User: The target is a WGR domain-containing protein from candidate phyla bacteria: MFQQLNEFRYKAKTGKDYIIYFLKFFPSPNKKNEYIIKYQIRTGDKDLVWYGRASKSVASSLFNKKIKKGEDFEEDFKKLFVYLIKKGLDKGFEETNIEFVFSQDGSIVKQKWSG

The starting binder is an antibody Fv, numbered sequentially along each chain: VH: QVQLQESGPGLVKPSETLSLTCTVSGSIDDDYSWHWVRQPPGKGLEGLGVIRSKRFINYNSALMSRVTISKDNSKSQVSLKMSSLTAADTAVYYCAREDSRTSMDVWGQGTTVTVSS VL: DIQMTQSPSSLSASLGDRVTISCSASQGIYNALNWYQQKPDGTVKLLIYYTSSLHSGVPSRFSGSGSGTDYTLTISSLQPEDIATYYCQQDLLYPYTFGGGTKLEIK

Predicted structure:
């Protein structure tokens, strides 16, 4: 499971192959208790950079039967974000420099990476 | 408290291959990325490339035909090979660790390489 | 590749001065900007990561700011041990690239 979160191959439902890399996990400079996770997604001759943004309290409210909550927020956030990455790639999303903001109500907003 | 130590030849002839080793006193597993950076005399820092794993290696595009970076976890070593040396490759060579939570947070002391006939 | 430009290339200031060093990127880098200190003996240390986050053990007189393409390192009160060359670096995209450096000297 840990290797499946940090570096792995993924064949999307579109038939396209990807290599998924965890790059960084760090606190947001803009908000207390908010964290940012950075992944690189390589396909063919290009790379996509996708970010996740969530607070610790929000991330724990988003877990469900598909993503079992653990003891470490960073690992839990990786599990949640990898699940989201796979879903996005299955739908054919290939935008780069984007972020996904995870809200307490369980909604996820995709927008341009804001820093 | 991790420490990085570069080692290799101080003097190398043109057209030969440079081999440098970075020995790490701490964890070298795939949680970190390992960089090679050089500095020609009187000039700035130039990144040569990075390795995290066999499947995560990136090179400086201007140098990628001549540079190979590898990692040996059993020896706690990161290696640089650079072929077809010229006098322009004379520099201090550093290795550095990149932490996913910060950046290149631990650097070696650097090793001087002179390319001269 | 993302090009990083530092100014000034060298700077001379008095002890206690407020010192400002600028770094400009060839495209927006979304705060993925780090600062390093290289002492005269060649020792390199991380000062600031992600624009404004102070690395452990770095004195509070160092600070960073900026957004988009334009970033700044500030030393609020210059000390003798701050004699060094300072480098910015973007880590948005590989290859990571450095600015040309700013050599800081004490008058």
């Amino acid at each position: 499971m840990f290797q499946q979160l940090n570096e792995f191959r993924y064949k999307a439902k579109t038939g396209k192959d990807y290599i998924i890399y965890f790059l960084k996990f760090f606190p947001s400079p803009n908000k207390k208790n908010e964290y940012i996770i950075k992944y690189q997604i390589r396909t063919g001759d290009k790379d996509l950079v996708w970010y996740g943004r969530a607070s610790k309290s929000v991330a724990s409210s988003l877990f469900n039967k598909k993503i079992k909550k653990g003891e470490d927020f960073e690992e839990d956030f990786k599990k949640l974000f990898v699940y989201l990455i796979k879903k996005g790639l299955d739908k054919g999303f290939e935008e780069t420099n984007i972020e996904f903001v995870f809200s307490q109500d369980g909604s996820i907003v995709k927008q341009k990476w804001s820093g | 408290q991790v420490q990085l130590q570069e080692s290799g030849p101080g003097l190398v002839k043109p057209s030969e291959t440079l081999s440098l080793t970075c020995t790490v006193s701490g964890s070298i597993d795939d949680d970190y990325s390992w960089h090679w950076v050089r500095q020609p005399p009187g000039k700035g820092l130039e990144g040569l490339g990075v390795i995290r794993s066999k499947r995560f290696i990136n090179y400086n595009s201007a140098l990628m035909s001549r540079v190979t970076i590898s990692k040996d976890n059993s020896k706690s070593q990161v290696s640089l090979k650079m072929s077809s040396l010229t006098a322009a490759d004379t520099a201090v060579y550093y290795c550095a660790r990149e932490d996913s939570r910060t950046s290149m947070d631990v650097w070696g002391q650097g090793t001087t390489v002179t390319v001269s006939s | 590749d993302i090009q990083m430009t530092q100014s000034p290339s060298s700077l001379s200031a008095s002890l206690g001065d407020r010192v400002t060093i600028s770094c400009s990127a060839s495209q927006g880098i979304y705060n993925a900007l780090n600062w390093y200190q290289q002492k005269p003996d060649g020792t390199v240390k991380l000062l600031i990561y992600y624009t404004s986050s102070l690395h452990s053990g770095v004195p509070s007189r160092f600070s960073g700011s900026g957004s988009g393409t334009d970033y700044t390192l500030t030393i609020s009160s210059l000390q003798p041990e701050d004699i060094a060359t300072y480098y910015c670096q973007q880590d948005l995209l590989y290859p990571y690239t450095f600015g040309g450096g700013t050599k800081l000297e004490i008058k």

What is the site like?

Advisor: It is mostly beta strand, with aromatic target residues such as Tyr21, Phe26 and Tyr51 among charged ones such as Glu7, Lys24 and Arg42. Loops and a helix complete it. Every structure and binding outcome here is computed, and none is measured. The starting antibody has no reliable modelled placement, so its contacts are unknown. Each mutant is compared with the parent sequence, the best design so far.

User: Where does light Tyr30 to Met, in CDR-L1, stand against the parent sequence?

Advisor: Behind it, by prediction. A flexible thioether replaces an aromatic ring, but neither version is placed well enough to show why that matters.

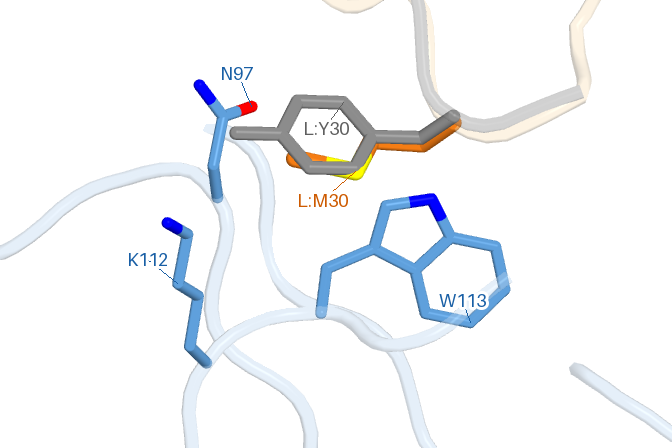
Light Tyr30 to Met near target Asn97, Lys112 and Trp113, with the old side chain gray, the new one orange and target residues blue. Here and below, any dashes link polar atoms that lie close in one sampled model; the text follows the consensus of the predictions, so the two can differ.

User: What would you expect from heavy Arg52 to Asp, in CDR-H2?

Advisor: Expect roughly unchanged binding. Reversing the charge leaves the placement uncertain, and the substitution is not kept.

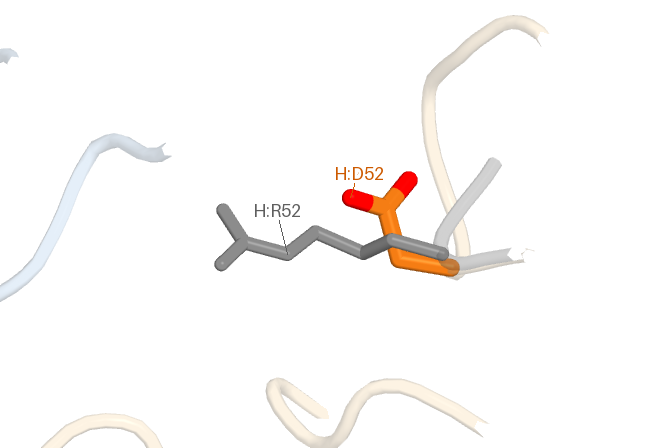
Heavy Arg52 to Asp, the old binder overlaid on the new pose, with no target residue close enough to draw.

User: Is light Tyr50 to Phe, in CDR-L2, a gain, a loss or neutral?

Advisor: A predicted loss. Only the hydroxyl is removed, which suggests it contributes, though no partner can be identified.

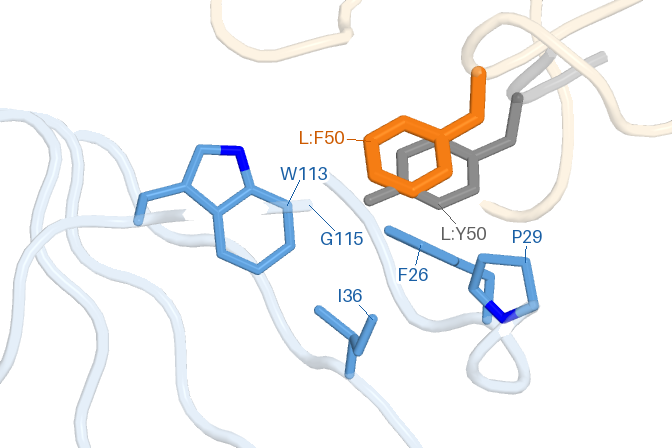
Light Tyr50 to Phe, with target Phe26, Pro29 and Ile36.

User: Where does heavy Arg52 to Glu stand when paired with heavy Arg101 to Phe, in CDR-H3?

Advisor: It is predicted to trail the parent sequence. Two positive charges go and a negative one arrives, but no dependable contacts show which change matters.

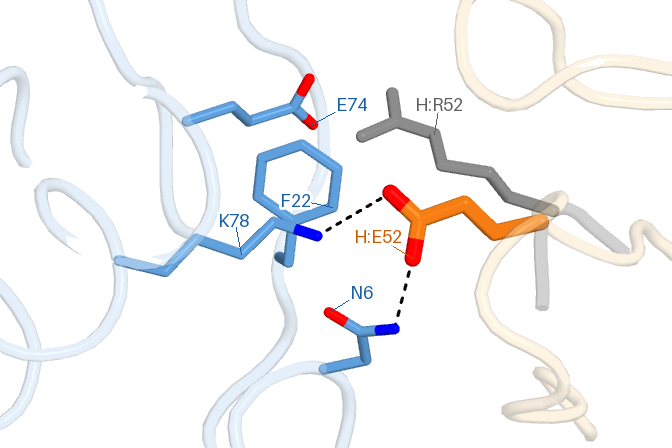
Heavy Arg52 to Glu in overlay, with target Asn6, Phe22, Glu74 and Lys78.

User: What should I expect from light Tyr50 to Ser?

Advisor: Expect weaker binding, likely. The placement remains unresolved, but a hydroxyl on a short side chain seems no substitute for tyrosine.

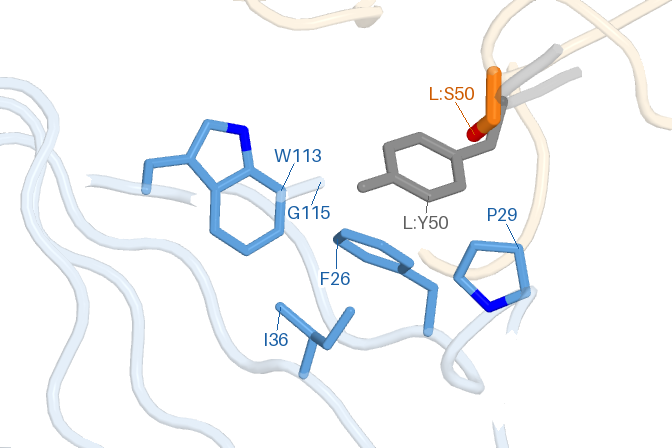
Light Tyr50 to Ser, with target Phe26, Pro29 and Ile36.

User: Label heavy Arg55 to Asn, in CDR-H2, with light Leu92 to Tyr, in CDR-L3. Neither old residue has known contacts.

Advisor: Neutral, as computed, although this mutant does take a defined position. Heavy Asn55 rests against target Glu7 and hydrogen-bonds to it through its own backbone. Light Tyr92 lies against target Val49, its backbone bonding to target Lys38. These contacts bring no clear advantage, so neither substitution is carried forward.

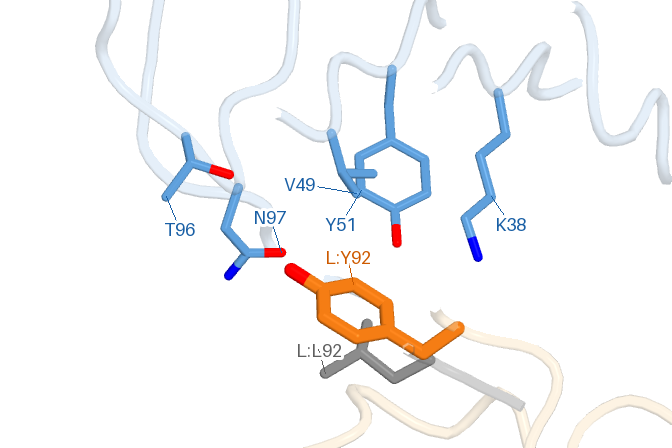
Light Leu92 to Tyr, with target Lys38, Val49 and Tyr51.

User: How does heavy Asp31 to Asn, in CDR-H1, with light Tyr50 to Asp compare?

Advisor: It falls behind in the prediction. One loop loses a charge while another trades a ring for a carboxylate, and no trustworthy pose explains the result.

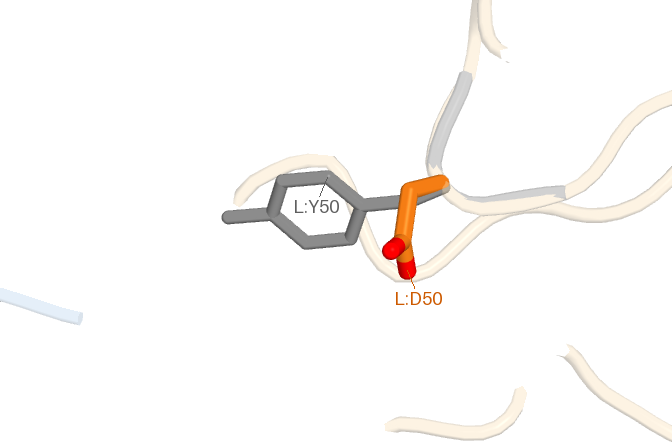
Light Tyr50 to Asp in overlay, with no target residue near enough to draw.

User: What would heavy Ser100 to Asp, in CDR-H3, and light Tyr96 to Phe, in CDR-L3, do together?

Advisor: Weaker binding is expected. Either the added charge or the lost hydroxyls could be responsible, as the contacts are undetermined.

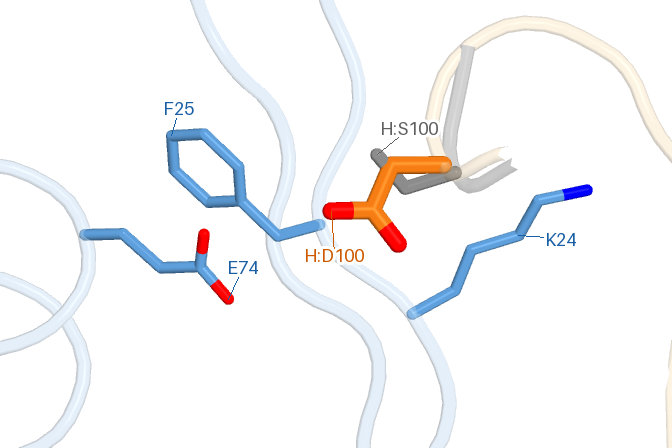
Heavy Ser100 to Asp in overlay, with target Lys24, Phe25 and Glu74.

User: Gain, loss or neutral for heavy Arg101 to Tyr with light Ser52 to Thr, in CDR-L2?

Advisor: A computed loss, with no settled placement. Replacing a cation with a ring is the bigger chemical change, but its effect is not isolated.

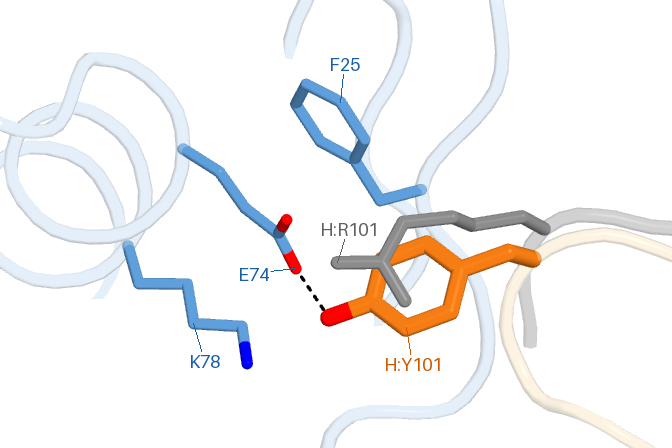
Heavy Arg101 to Tyr, with target Phe25, Glu74 and Lys78.

User: Where does heavy Arg52 to Ile with heavy Arg55 to Tyr stand?

Advisor: Behind the parent sequence, as modelled. CDR-H2 exchanges two charged side chains for more hydrophobic ones and still finds no definite seat on the target.

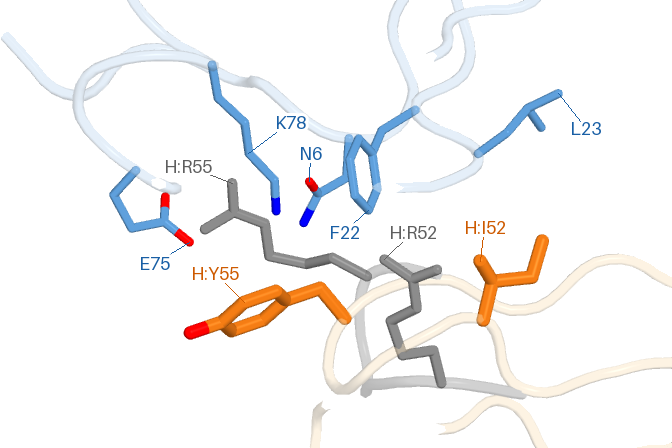
Heavy Arg52 to Ile and Arg55 to Tyr in overlay, with target Asn6, Phe22 and Leu23.

User: What do you expect of heavy Ser53 to His, in CDR-H2, with light Tyr30 to Phe?

Advisor: Expect binding to weaken. One position gains bulk and the other loses a hydroxyl, but the geometry is too uncertain to supply a cause.

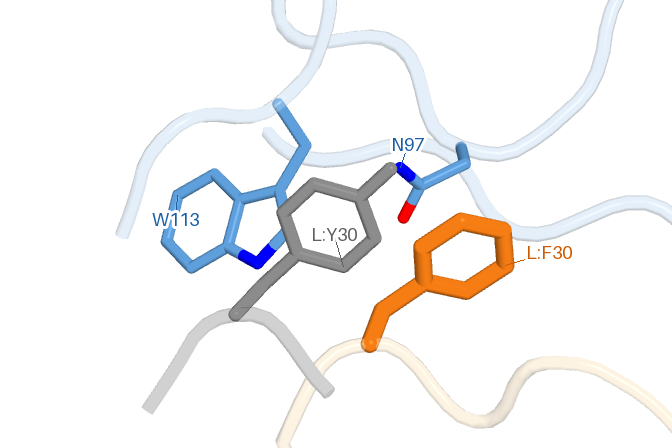
Light Tyr30 to Phe, with target Asn97 and Trp113.

User: How would you label heavy Ser100 to Asp with light Tyr50 to Leu?

Advisor: A predicted loss, without assignable contacts. Every mutant replacing light Tyr50 fares worse, hinting that both ring and hydroxyl are useful, though only Phe and Ser are tested alone.

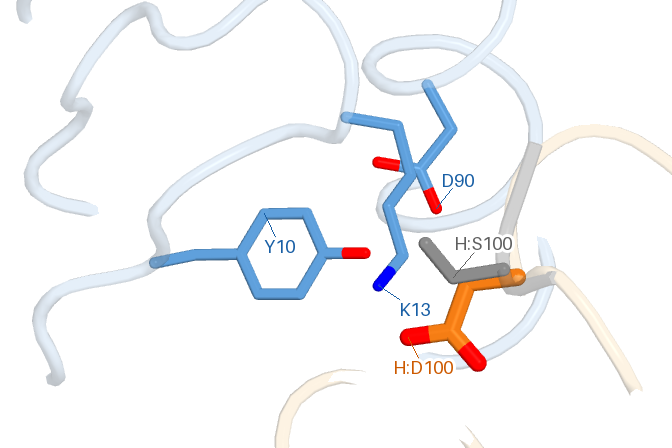
Heavy Ser100 to Asp in overlay, with target Tyr10, Lys13 and Asp90.

User: How does heavy Arg101 to Glu compare on its own?

Advisor: It is predicted to fall behind. The placement is unclear, but this isolates the position. A preference for positive charge would also fit the paired mutants carrying Phe or Tyr there.

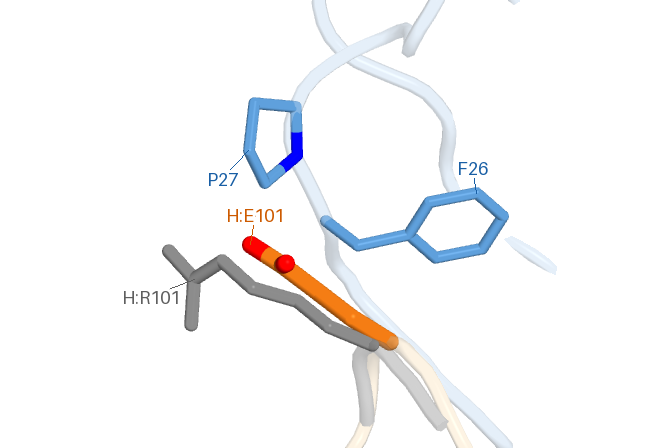
Heavy Arg101 to Glu in overlay, with target Phe26 and Pro27.

User: What would follow from heavy Ser103 to Glu, in CDR-H3, with light Tyr30 to Gln?

Advisor: Expect weaker binding. An acid is added and a ring removed, with no reliable contacts to interpret. The parent sequence remains the starting one.

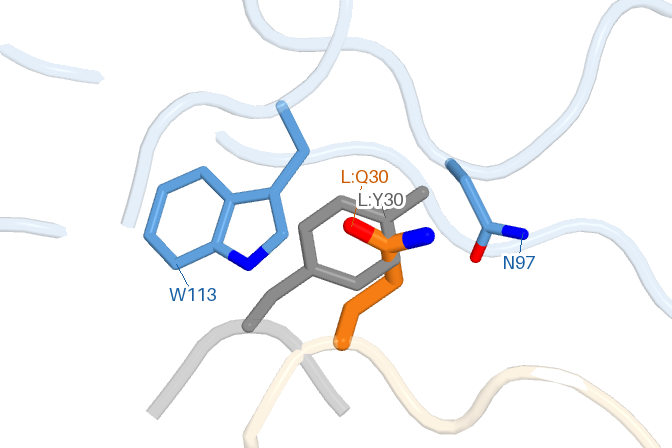
Light Tyr30 to Gln, with target Asn97 and Trp113.

User: Label heavy Phe56 to Met with heavy Asn58 to Glu, both CDR-H2 residues without known partners.

Advisor: A large predicted gain, and this becomes the parent sequence. The antibody now has a defined position. Heavy Met56 nestles against target Ile19, Tyr21 and Arg42. Heavy Glu58 hydrogen-bonds to target Gln40 and forms a salt bridge with target Arg42, despite the like charge of target Asp47 nearby.

Glutamate offers reach and charge that asparagine lacks, so it plausibly anchors the loop, while flexible methionine may adapt to the adjacent surface. They arrive together, so neither gets sole credit.

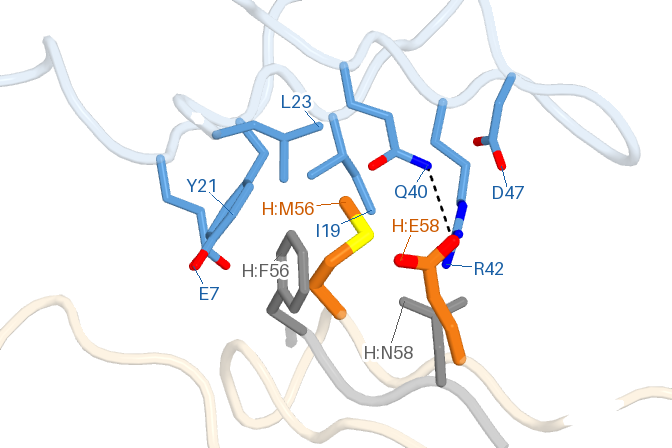
Heavy Phe56 to Met and Asn58 to Glu, with target Ile19, Tyr21, Gln40, Arg42 and Asp47.

User: Light Tyr30 now touches target Trp113, Ser114 and Gly115. Where does light Tyr30 to Met stand against this parent sequence?

Advisor: Far ahead, by prediction, and it is kept. Light Met30 retains target Trp113 and meets target Glu99, leaving the chain's tip. Elsewhere, heavy Arg55 comes against target Glu7, heavy Glu98 touches target Lys24, and the backbone of heavy Asp99 hydrogen-bonds to that lysine. Light Asp91 loses its salt bridge to the same lysine.

The slimmer side chain may let the whole antibody settle differently. Since the same substitution hurts the starting sequence, its benefit apparently depends on the altered CDR-H2, perhaps because that loop holds the antibody in place.

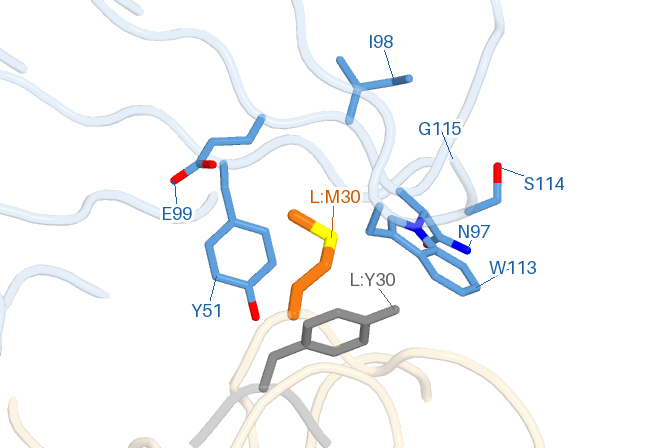
Light Tyr30 to Met, with target Glu99, Trp113, Ser114 and Gly115.

User: Light Asn31, next along CDR-L1, makes no consistent target contact. What would you expect from light Asn31 to Trp?

Advisor: Expect much weaker binding, so Asn stays. The tryptophan reaches target Pro29 and Asn30, heavy Met56 picks up target Ile19 again, and light Asp91 regains its salt bridge with target Lys24. However, light Met30 loses target Glu99, light Tyr50 loses target Ile36, and light Leu92 loses target Trp113. The bulky indole probably makes its own contacts by displacing neighbors from more useful ones.

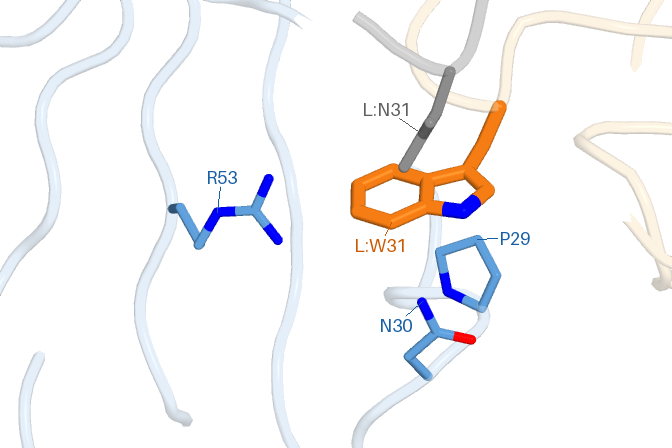
Light Asn31 to Trp, with target Pro29, Asn30 and Arg53.

User: In the parent sequence, heavy Met56 touches target Tyr21 and Arg42, and light Leu93, in CDR-L3, touches target Val49. Is heavy Met56 to Phe with light Leu93 to Ile a gain, a loss or neutral?

Advisor: A predicted gain, and both are kept. The restored heavy Phe56 lies against target Tyr21 and Leu23, while light Ile93 still meets target Val49. Heavy Arg52 gives up its contacts with target Tyr21 and Leu23, instead forming a salt bridge with target Glu7 and a hydrogen bond to the backbone of target Phe22. The backbone of heavy Arg55 now bonds to target Tyr21.

The ring may cover this hydrophobic patch better, freeing heavy Arg52 for polar partners, though isoleucine's different branching could also contribute. Methionine proves dispensable at heavy 56, which points indirectly to heavy Glu58 in the earlier gain.

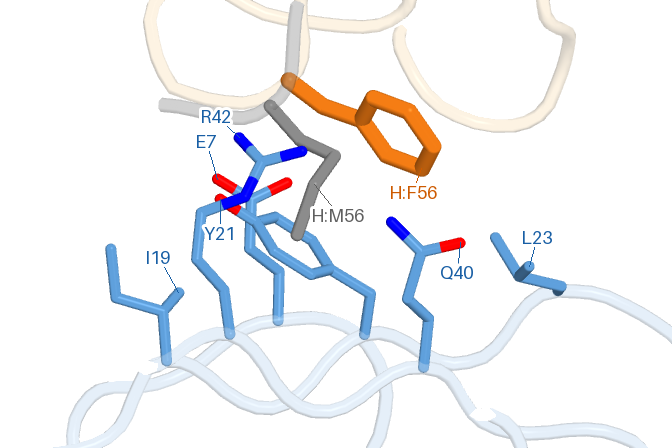
Heavy Met56 to Phe, with target Glu7, Tyr21, Leu23 and Arg42.

User: Which design is best overall?

Advisor: That last mutant, which has a confidently modelled interface and is predicted to bind far better than the start. Its net substitutions are heavy Asn58 to Glu, light Tyr30 to Met and light Leu93 to Ile.

Its sequence is: VH: QVQLQESGPGLVKPSETLSLTCTVSGSIDDDYSWHWVRQPPGKGLEGLGVIRSKRFIEYNSALMSRVTISKDNSKSQVSLKMSSLTAADTAVYYCAREDSRTSMDVWGQGTTVTVSS VL: DIQMTQSPSSLSASLGDRVTISCSASQGIMNALNWYQQKPDGTVKLLIYYTSSLHSGVPSRFSGSGSGTDYTLTISSLQPEDIATYYCQQDLIYPYTFGGGTKLEIK

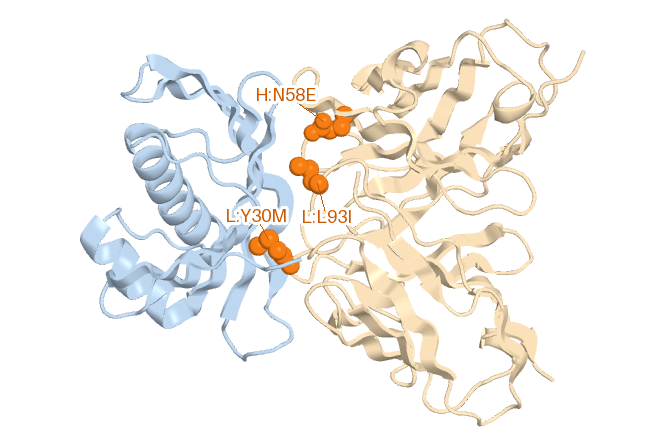
The whole final complex, target pale blue and binder pale orange, with side chains that differ from the start as orange spheres.

User: What does this target want from a binder?

Advisor: In CDR-H2, the predictions favor an acid at heavy 58 facing target Gln40 and Arg42, and a hydrophobic side chain, Phe in the best design, at heavy 56 over target Tyr21 and Leu23. Complementary charges accompany them: heavy Arg52 with target Glu7, heavy Glu98 with target Lys24, and heavy Arg101 with target Glu74. The CDR-H3 backbone adds hydrogen bonds to target Lys24 and Phe25.

With CDR-H2 engaged, they favor flexible, nonpolar Met at light 30, which ends up among target Tyr51, Asn97, Ile98, Glu99 and Trp113. Light Tyr50 supplies a ring against target Phe26, Pro29 and Ile36, while aliphatic light Leu92 and Ile93 meet target Tyr51 and Val49.

They disfavor tryptophan's bulk at light 31. They also argue against replacing light Tyr50 or heavy Arg101, although that evidence comes only from the starting sequence, and light 30 shows that a substitution's effect can reverse when the rest of the interface changes.